# Shaping a minibinder against a peptidase M41 domain

The target is a peptidase M41 domain-containing protein from Desulfuromonadia, and the binder is an 81-residue helical miniprotein.

Target sequence: MTLPEPRRRAIHHAGHAVVQILVARGRFAVERVAMDAEDCGSWRGYSAQGEAQLDREAFLGLYEFGLVTLAGLAAEERYLQETPHRGEAIFPLSDLALWQEQAWSVLGDDRRVGMVSSSIMERLHRWMEDARVWQVIETLAHALLAQGVLQGEALRHILAPLHTTP

Starting binder: DDEDEFVKFLRKLIKKFVRTGDKAEFFRELRKYAKKFEVRLSYRDVRRIYRRLAESVTDPEERAALEILLEFFIKFARLYR

The predicted pose of the binder on its target:
Amino acid sequence: MTLPEPRRRAIHHAGHAVVQILVARGRFAVERVAMDAEDCGSWRGYSAQGEAQLDREAFLGLYEFGLVTLAGLAAEERYLQETPHRGEAIFPLSDLALWQEQAWSVLGDDRRVGMVSSSIMERLHRWMEDARVWQVIETLAHALLAQGVLQGEALRHILAPLHTTP
Amino acid sequence: DDEDEFVKFLRKLIKKFVRTGDKAEFFRELRKYAKKFEVRLSYRDVRRIYRRLAESVTDPEERAALEILLEFFIKFARLYR
Repeated sequence: MTLPEPRRRAIHHAGHAVVQILVARGRFAVERVAMDAEDCGSWRGYSAQGEAQLDREAFLGLYEFGLVTLAGLAAEERYLQETPHRGEAIFPLSDLALWQEQAWSVLGDDRRVGMVSSSIMERLHRWMEDARVWQVIETLAHALLAQGVLQGEALRHILAPLHTTP
Repeated sequence: DDEDEFVKFLRKLIKKFVRTGDKAEFFRELRKYAKKFEVRLSYRDVRRIYRRLAESVTDPEERAALEILLEFFIKFARLYR
């Protein structure tokens, strides 16, 4: 099985962080991004176990959870489109399995899981093709490669363009 | 090798799924393994792994579970088009 290069891993984590900000809409912040982060289900506002670790103002719905969960995969796909060597699509199995676990737990219906999954991927593809969004992802990935972890003012500075609403 | 260990894991997981019928648990266990070993698959990988499992699985219920797993991966491979 193929191991991703370090830049590809950084793009993956940057994708998760950026989409978290996009879905948050001011409800919560991304406080830390790291190359050694746990799975995407441990970020703020949702638990893979459905535990009540949410406060009332930071709740992610299933759709928003899916957007964040599959964001790393979507960012990697966009990254591969720009590489000189085009390869067959490669799926990060952990993110897909996490999404399926939660989608089945909530929806319980194969057709609904399929429809929601398609909608999530269409939204993610549009965001990954948005130049402002992609530029932030690339900037964050570059910083992650150099530093391994970002937090505090450095992280807030990189993410700042996403907080500017029309 | 890494693929051999993954195939062994999937065989055990499929047997458990046949016994329990619990899709959420199936994907939870798959997620844990995939995260630990950073499992990434292409469409060709999925087809090769499916063929290996099909050669060793003779129970009809286990074969039905294999078909569900294959359909899951094919659906997501198509979504990246």

The site spans the target's N-terminus, its loop from E88 to P92, the helix from L93 to S105 and nearby helical surfaces. All structures and effects on binding are computational calls, with nothing measured. Each mutant is built from and compared with the template, the best design so far. Swaps are always in the binder.

## Helix 2 and its neighbours

Q: Binder R28 forms a salt bridge with target E101, while binder L41 touches target M1 and shares a backbone hydrogen bond with target F91. Is R28L/L41K predicted to be affinity-enhancing, affinity-reducing or neutral?

A: Affinity-reducing, by prediction. L28 still reaches target E101 but cannot pair with its charge. K41 keeps the backbone bond and trades target M1 for L93. The missing salt bridge or a charge among nonpolar neighbours could each be responsible.

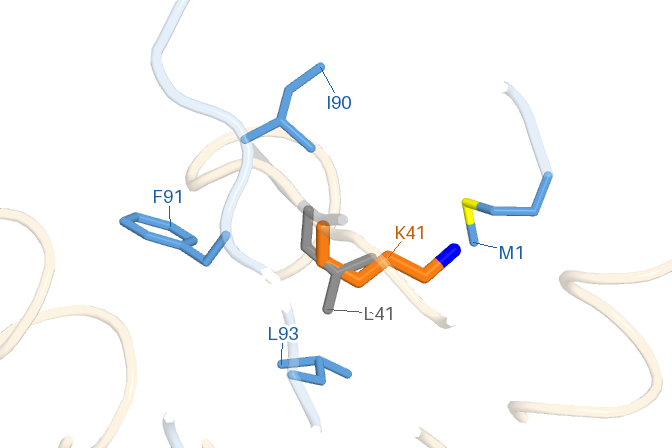
L41K beside target M1, I90, F91 and L93, with the old side chain gray, the new one orange and target residues blue. The close-ups each come from a single predicted structure, whose polar contacts are dashed; the discussion ignores those that don't recur across predictions.

Q: Binder F6 touches target M1 and L93, and binder F27 lies against target A97, Q100, E101 and W104. What does F6H/F27Y do to predicted affinity?

A: It reduces it sharply. H6 loses target L93, Y27 loses target A97, and binder L30 loses both. Both rings are now more polar, which probably suits this nonpolar patch poorly.

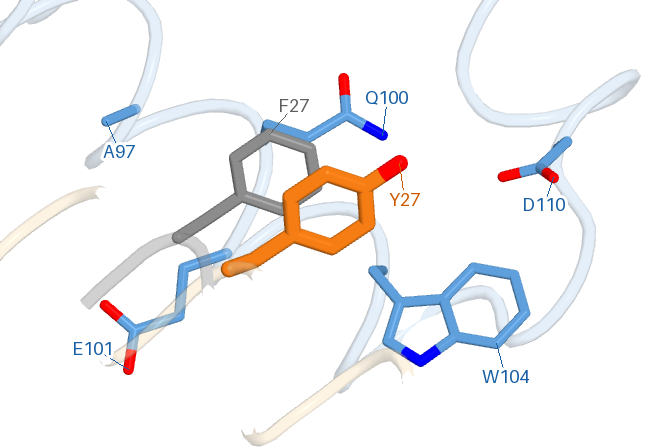
F27Y with target A97, Q100, E101, W104 and D110.

Q: Binder A24 only grazes target E101 and S105. Binder R31 lies along target S94, A97 and L98 and forms a salt bridge with E101. Is A24P/R31S tighter, looser or the same?

A: Tighter in the model, and it becomes the template. P24 meets target W104, while S31 gives up the salt bridge but hydrogen-bonds to the backbone of target S94. A small serine may let the helices sit more snugly, though the proline may matter as much.

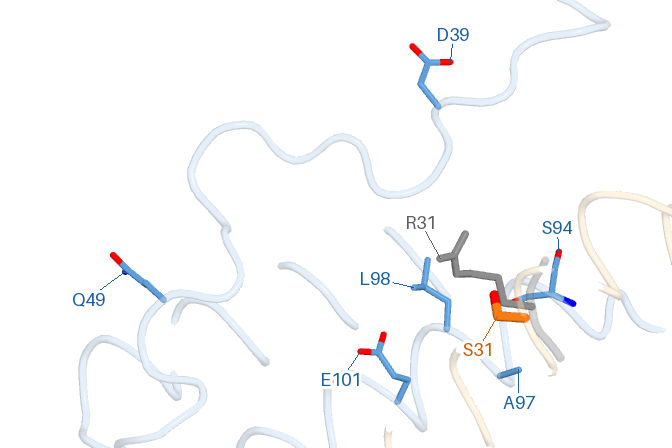
R31S with target D39, Q49, S94, A97, L98 and E101.

## Around target F91 and L93

Q: Binder A34 sits against target L93 and S94. Binder V39 touches target M1 and L93, with a backbone hydrogen bond to the latter. How should A34K/V39S be classified?

A: Strongly affinity-reducing, by prediction. The binder gets no reliable placement, so its new contacts are unknown. Lysine may be too large for alanine's space, and serine offers less nonpolar cover than valine.

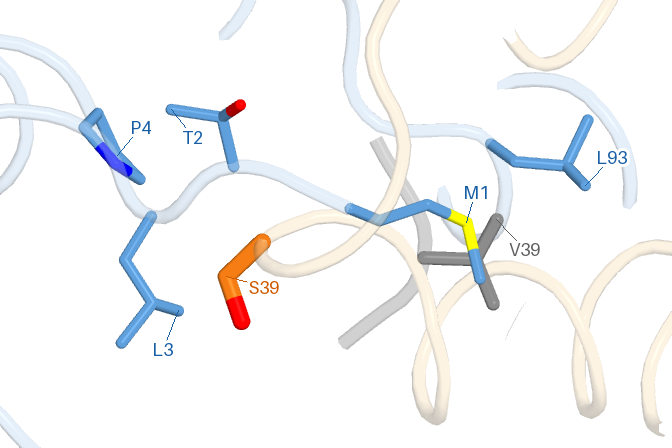
V39S overlaid on the template's pose, with target M1, T2, L3, P4 and L93.

Q: Binder K35 brushes target E38 and S94, and binder L41 holds its backbone bond to target F91. What does K35E/L41E do to affinity?

A: It is expected to reduce it. E35 gains a salt bridge with target R44, and E41 keeps the backbone bond while touching target M1 and F91, but binder L30 loses target L93. As with the earlier lysine, a charge at position 41 may be unwelcome.

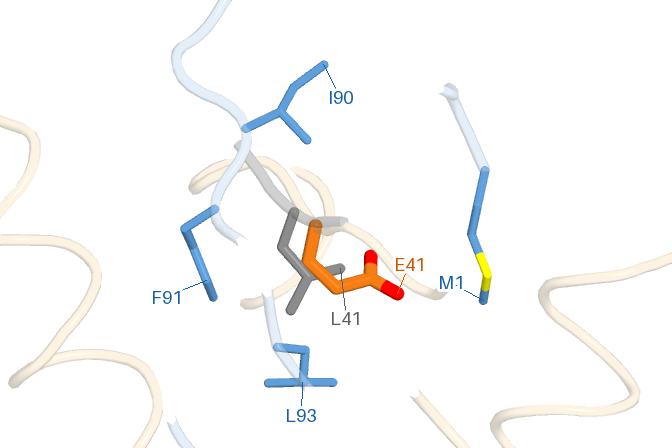
L41E with target M1, I90, F91 and L93.

Q: Binder A34 rests on target L93 and S94, and binder F76 on target L96. What is the verdict on A34I/F76L?

A: Much looser, as computed, with no dependable pose to inspect. This is another enlargement of position 34, so crowding there is a plausible cause, although the leucine's share is unknown.

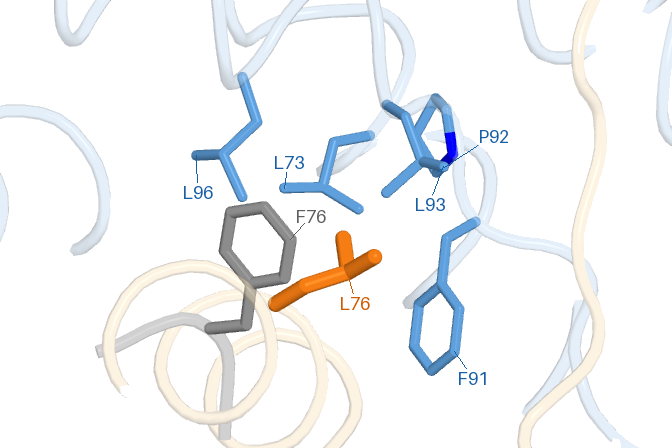
F76L with target L73, F91, P92, L93 and L96.

Q: Binder R40 lies against target P4, I90, F91 and P92, pairs with target E76 and sits near the like-charged target R8. Binder F76 touches target L96. Which class does R40Y/F76Q fall into?

A: It is predicted to be affinity-enhancing and becomes the template. Y40 keeps the nonpolar contacts and hydrogen-bonds to target E76, while Q76 touches target F91 as well as L96. Tyrosine plausibly suits the proline-lined surface and avoids repulsion from target R8, but neither swap is tested alone.

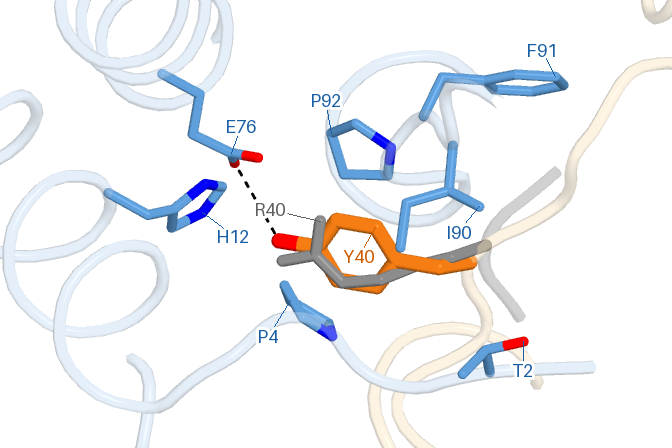
R40Y with target T2, P4, H12, E76, I90, F91 and P92.

Q: Binder A34 faces target L93 and S94, and binder D45 touches target M1. How does A34L/D45N change affinity?

A: The model has it falling steeply. L34 keeps alanine's partners, but binder F6 and L30 both lose target L93, and N45 only skims target M1. Leucine probably props the surfaces apart. That fits all three larger residues tried at position 34, though each comes with a second swap.

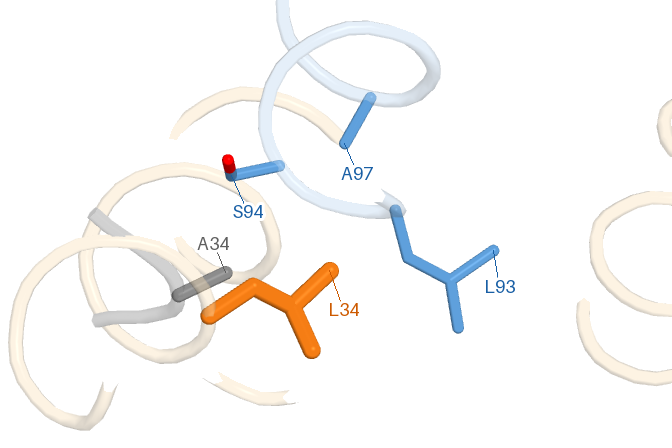
A34L with target L93, S94 and A97.

## The binder's loop and C-terminal end

Q: Binder L41 touches target M1, F91 and L93 and keeps its backbone bond to F91. Binder R81 has no lasting partner. Is L41I/R81L tighter, looser or the same?

A: About the same in the prediction, so the template stays. I41 retains only the backbone bond, while L81 picks up target A89 and F91. Gains and losses may cancel, or position 41 may simply tolerate another nonpolar residue.

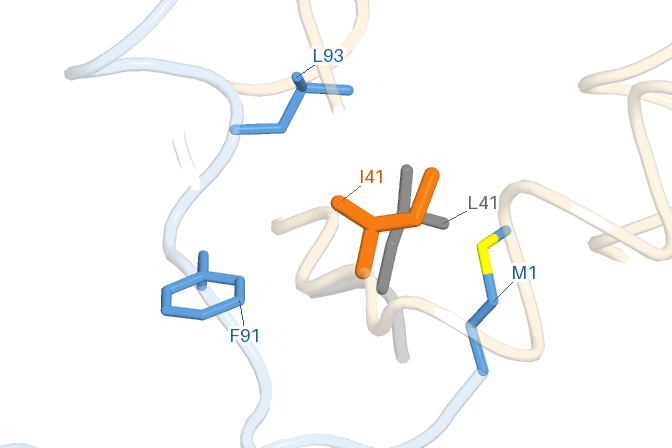
L41I with target M1, F91 and L93.

Q: Binder R44 holds target E88 through a salt bridge and a backbone hydrogen bond, and binder L79 only grazes target E77. How is R44K/L79E classified?

A: Neutral, as modelled, and it is not carried forward. K44 touches target E88 without either bond, and E79 finds no regular partner. Binder Y80 gains a hydrogen bond to target E77, which may compensate, or the lost bonds may be worth little.

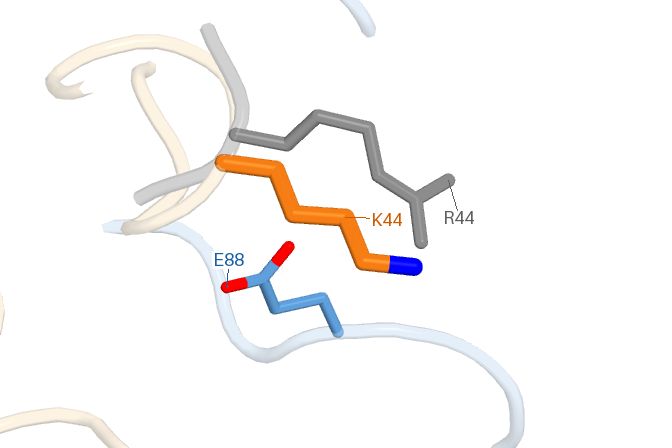
R44K with target E88.

Q: Binder Y40 covers target P4, I90, F91 and P92 and hydrogen-bonds to target E76. Binder L79 has slight contact with target E77. What does Y40T/L79F do to affinity?

A: It lowers predicted affinity. T40 hydrogen-bonds to the backbone of target T2 but keeps only P4 and I90 of its former partners, while F79 reaches target M121. The likely cost is that threonine covers less surface than a ring.

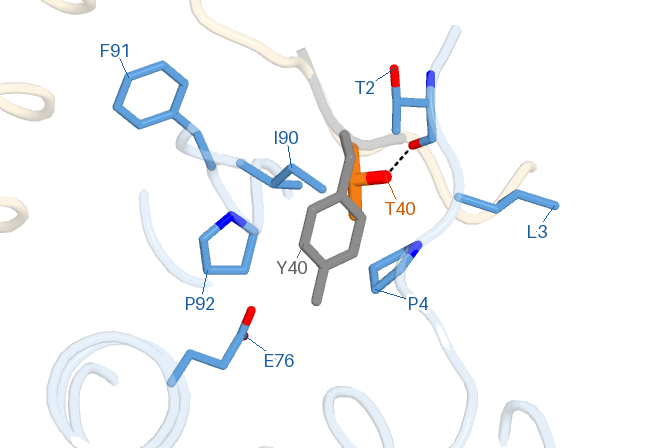
Y40T with target T2, L3, P4, E76, I90, F91 and P92.

## The target's N-terminus and central helix

Q: Binder D2 brushes target M1, and binder F27 lies against target A97, Q100 and E101. What is the verdict on D2Y/F27H?

A: Far looser, by prediction. Y2 settles against target M1, but H27 loses target A97, just as tyrosine did. The repetition suggests that position 27 needs a wholly nonpolar ring, although neither mutant isolates it.

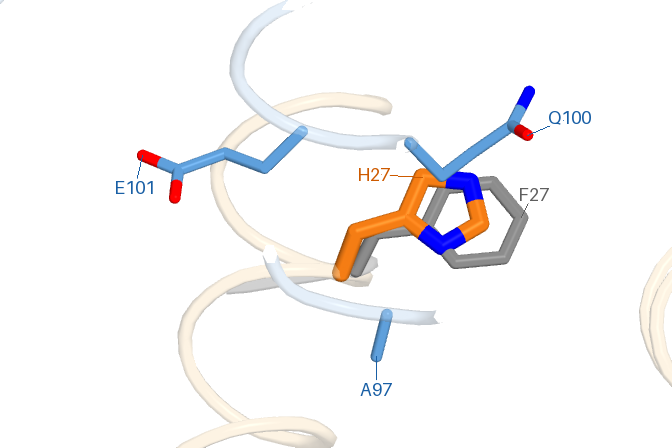
F27H with target A97, Q100 and E101.

Q: Binder E3 is at the fringe of target M1, and binder F6 touches target M1 and L93. Is E3L/F6M enhancing, reducing or neutral?

A: It is computed to be neutral, leaving the template unchanged. L3 remains marginal, and M6 keeps target M1 but loses L93. That contact seems dispensable for position 6, which hints that F27Y was the larger problem in F6H/F27Y.

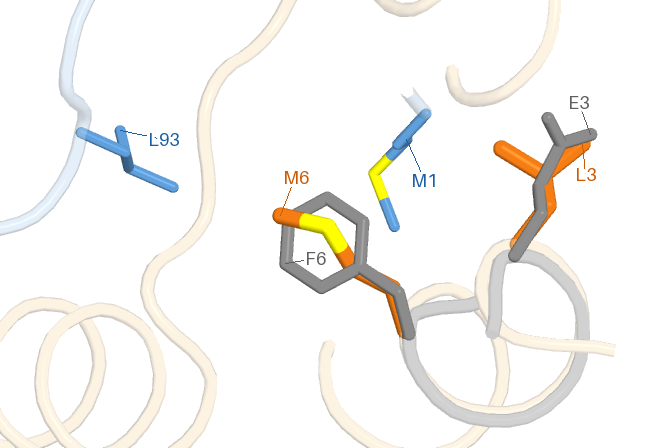
F6M and E3L with target M1 and L93.

Q: Binder S42 touches and hydrogen-bonds to target E88, while binder I68 has no persistent target contact. What does S42T/I68F do to affinity?

A: It raises predicted affinity and becomes the template. T42 touches target E88 without the hydrogen bond, and F68 only grazes target W104. Binder P24, F27 and Y40 gain target S105, W104 and L3 respectively, though Y40 loses its bond to target E76. The swaps' own contacts do not explain the gain, which may reflect a small shift in seating.

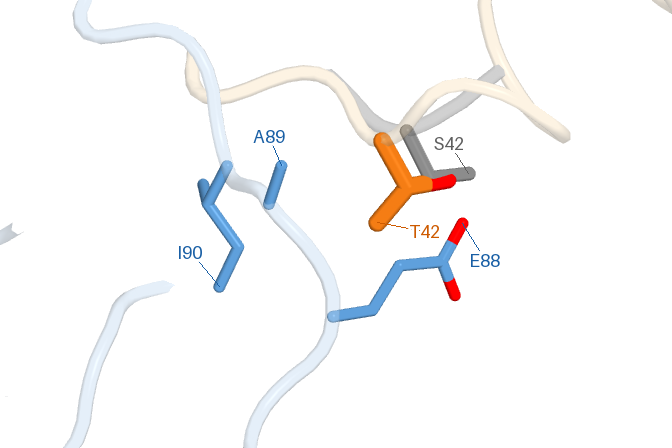
S42T with target E88, A89 and I90.

Q: Binder D45 touches target M1, and binder F72 spans target L93, L96 and Q100. Is D45Y/F72L tighter, looser or the same?

A: Looser, according to the model. Y45 still meets target M1, but L72 keeps only target Q100, and binder R44 loses its salt bridge to target E88. Uncovering the two target leucines is a likely cost.

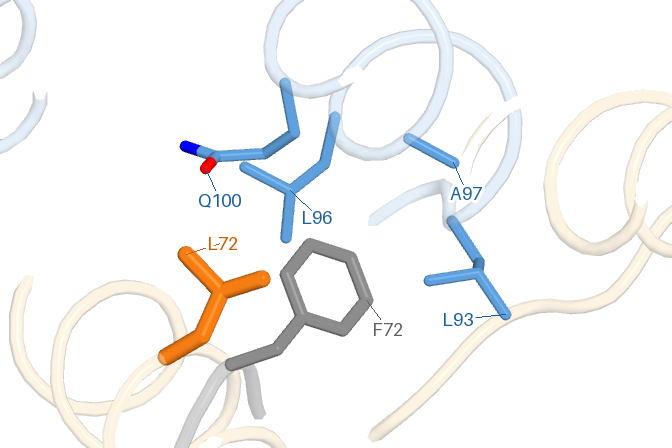
F72L with target L93, L96, A97 and Q100.

## The whole interface

The best design carries A24P/R31S, R40Y/F76Q and S42T/I68F. It is predicted to bind far better than the starting binder, with a confidently modelled interface.

Final binder: DDEDEFVKFLRKLIKKFVRTGDKPEFFRELSKYAKKFEVYLTYRDVRRIYRRLAESVTDPEERAALEFLLEFFIKQARLYR

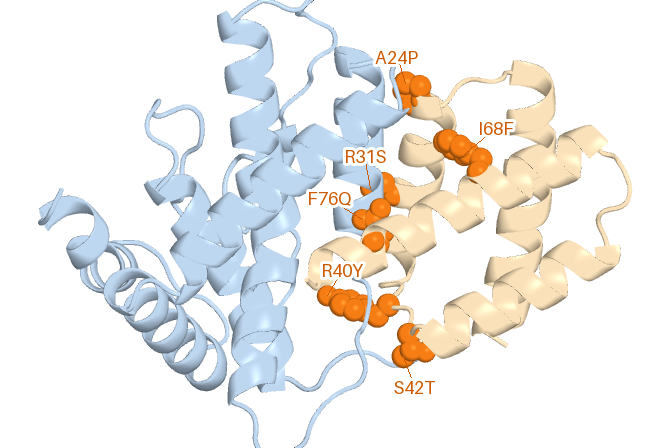
The final complex, with the target pale blue, the binder pale orange and side chains that differ from the start as orange spheres.

Because swaps come in pairs, preferences at single positions are inferences. The predictions favor nonpolar cover of target L93, L96 and A97, supplied by binder F27, L30, V39 and F72. They favor small residues facing target S94, namely binder A34 and S31, with P24 against target W104.

Along the target's loop, the favored binder has tyrosine at 40, an uncharged, nonpolar residue at 41 and glutamine at 76. Backbone hydrogen bonds run from binder V39 and L41 to target L93 and F91. Binder R28 pairs with target E101, and T42 and F68 are favored together for unclear reasons.

Binder positions 3, 6, 44, 79 and 81 appear to tolerate some change. The predictions argue against bulk at 34, polar rings at 27, charge at 41 and smaller replacements for Y40 or F72.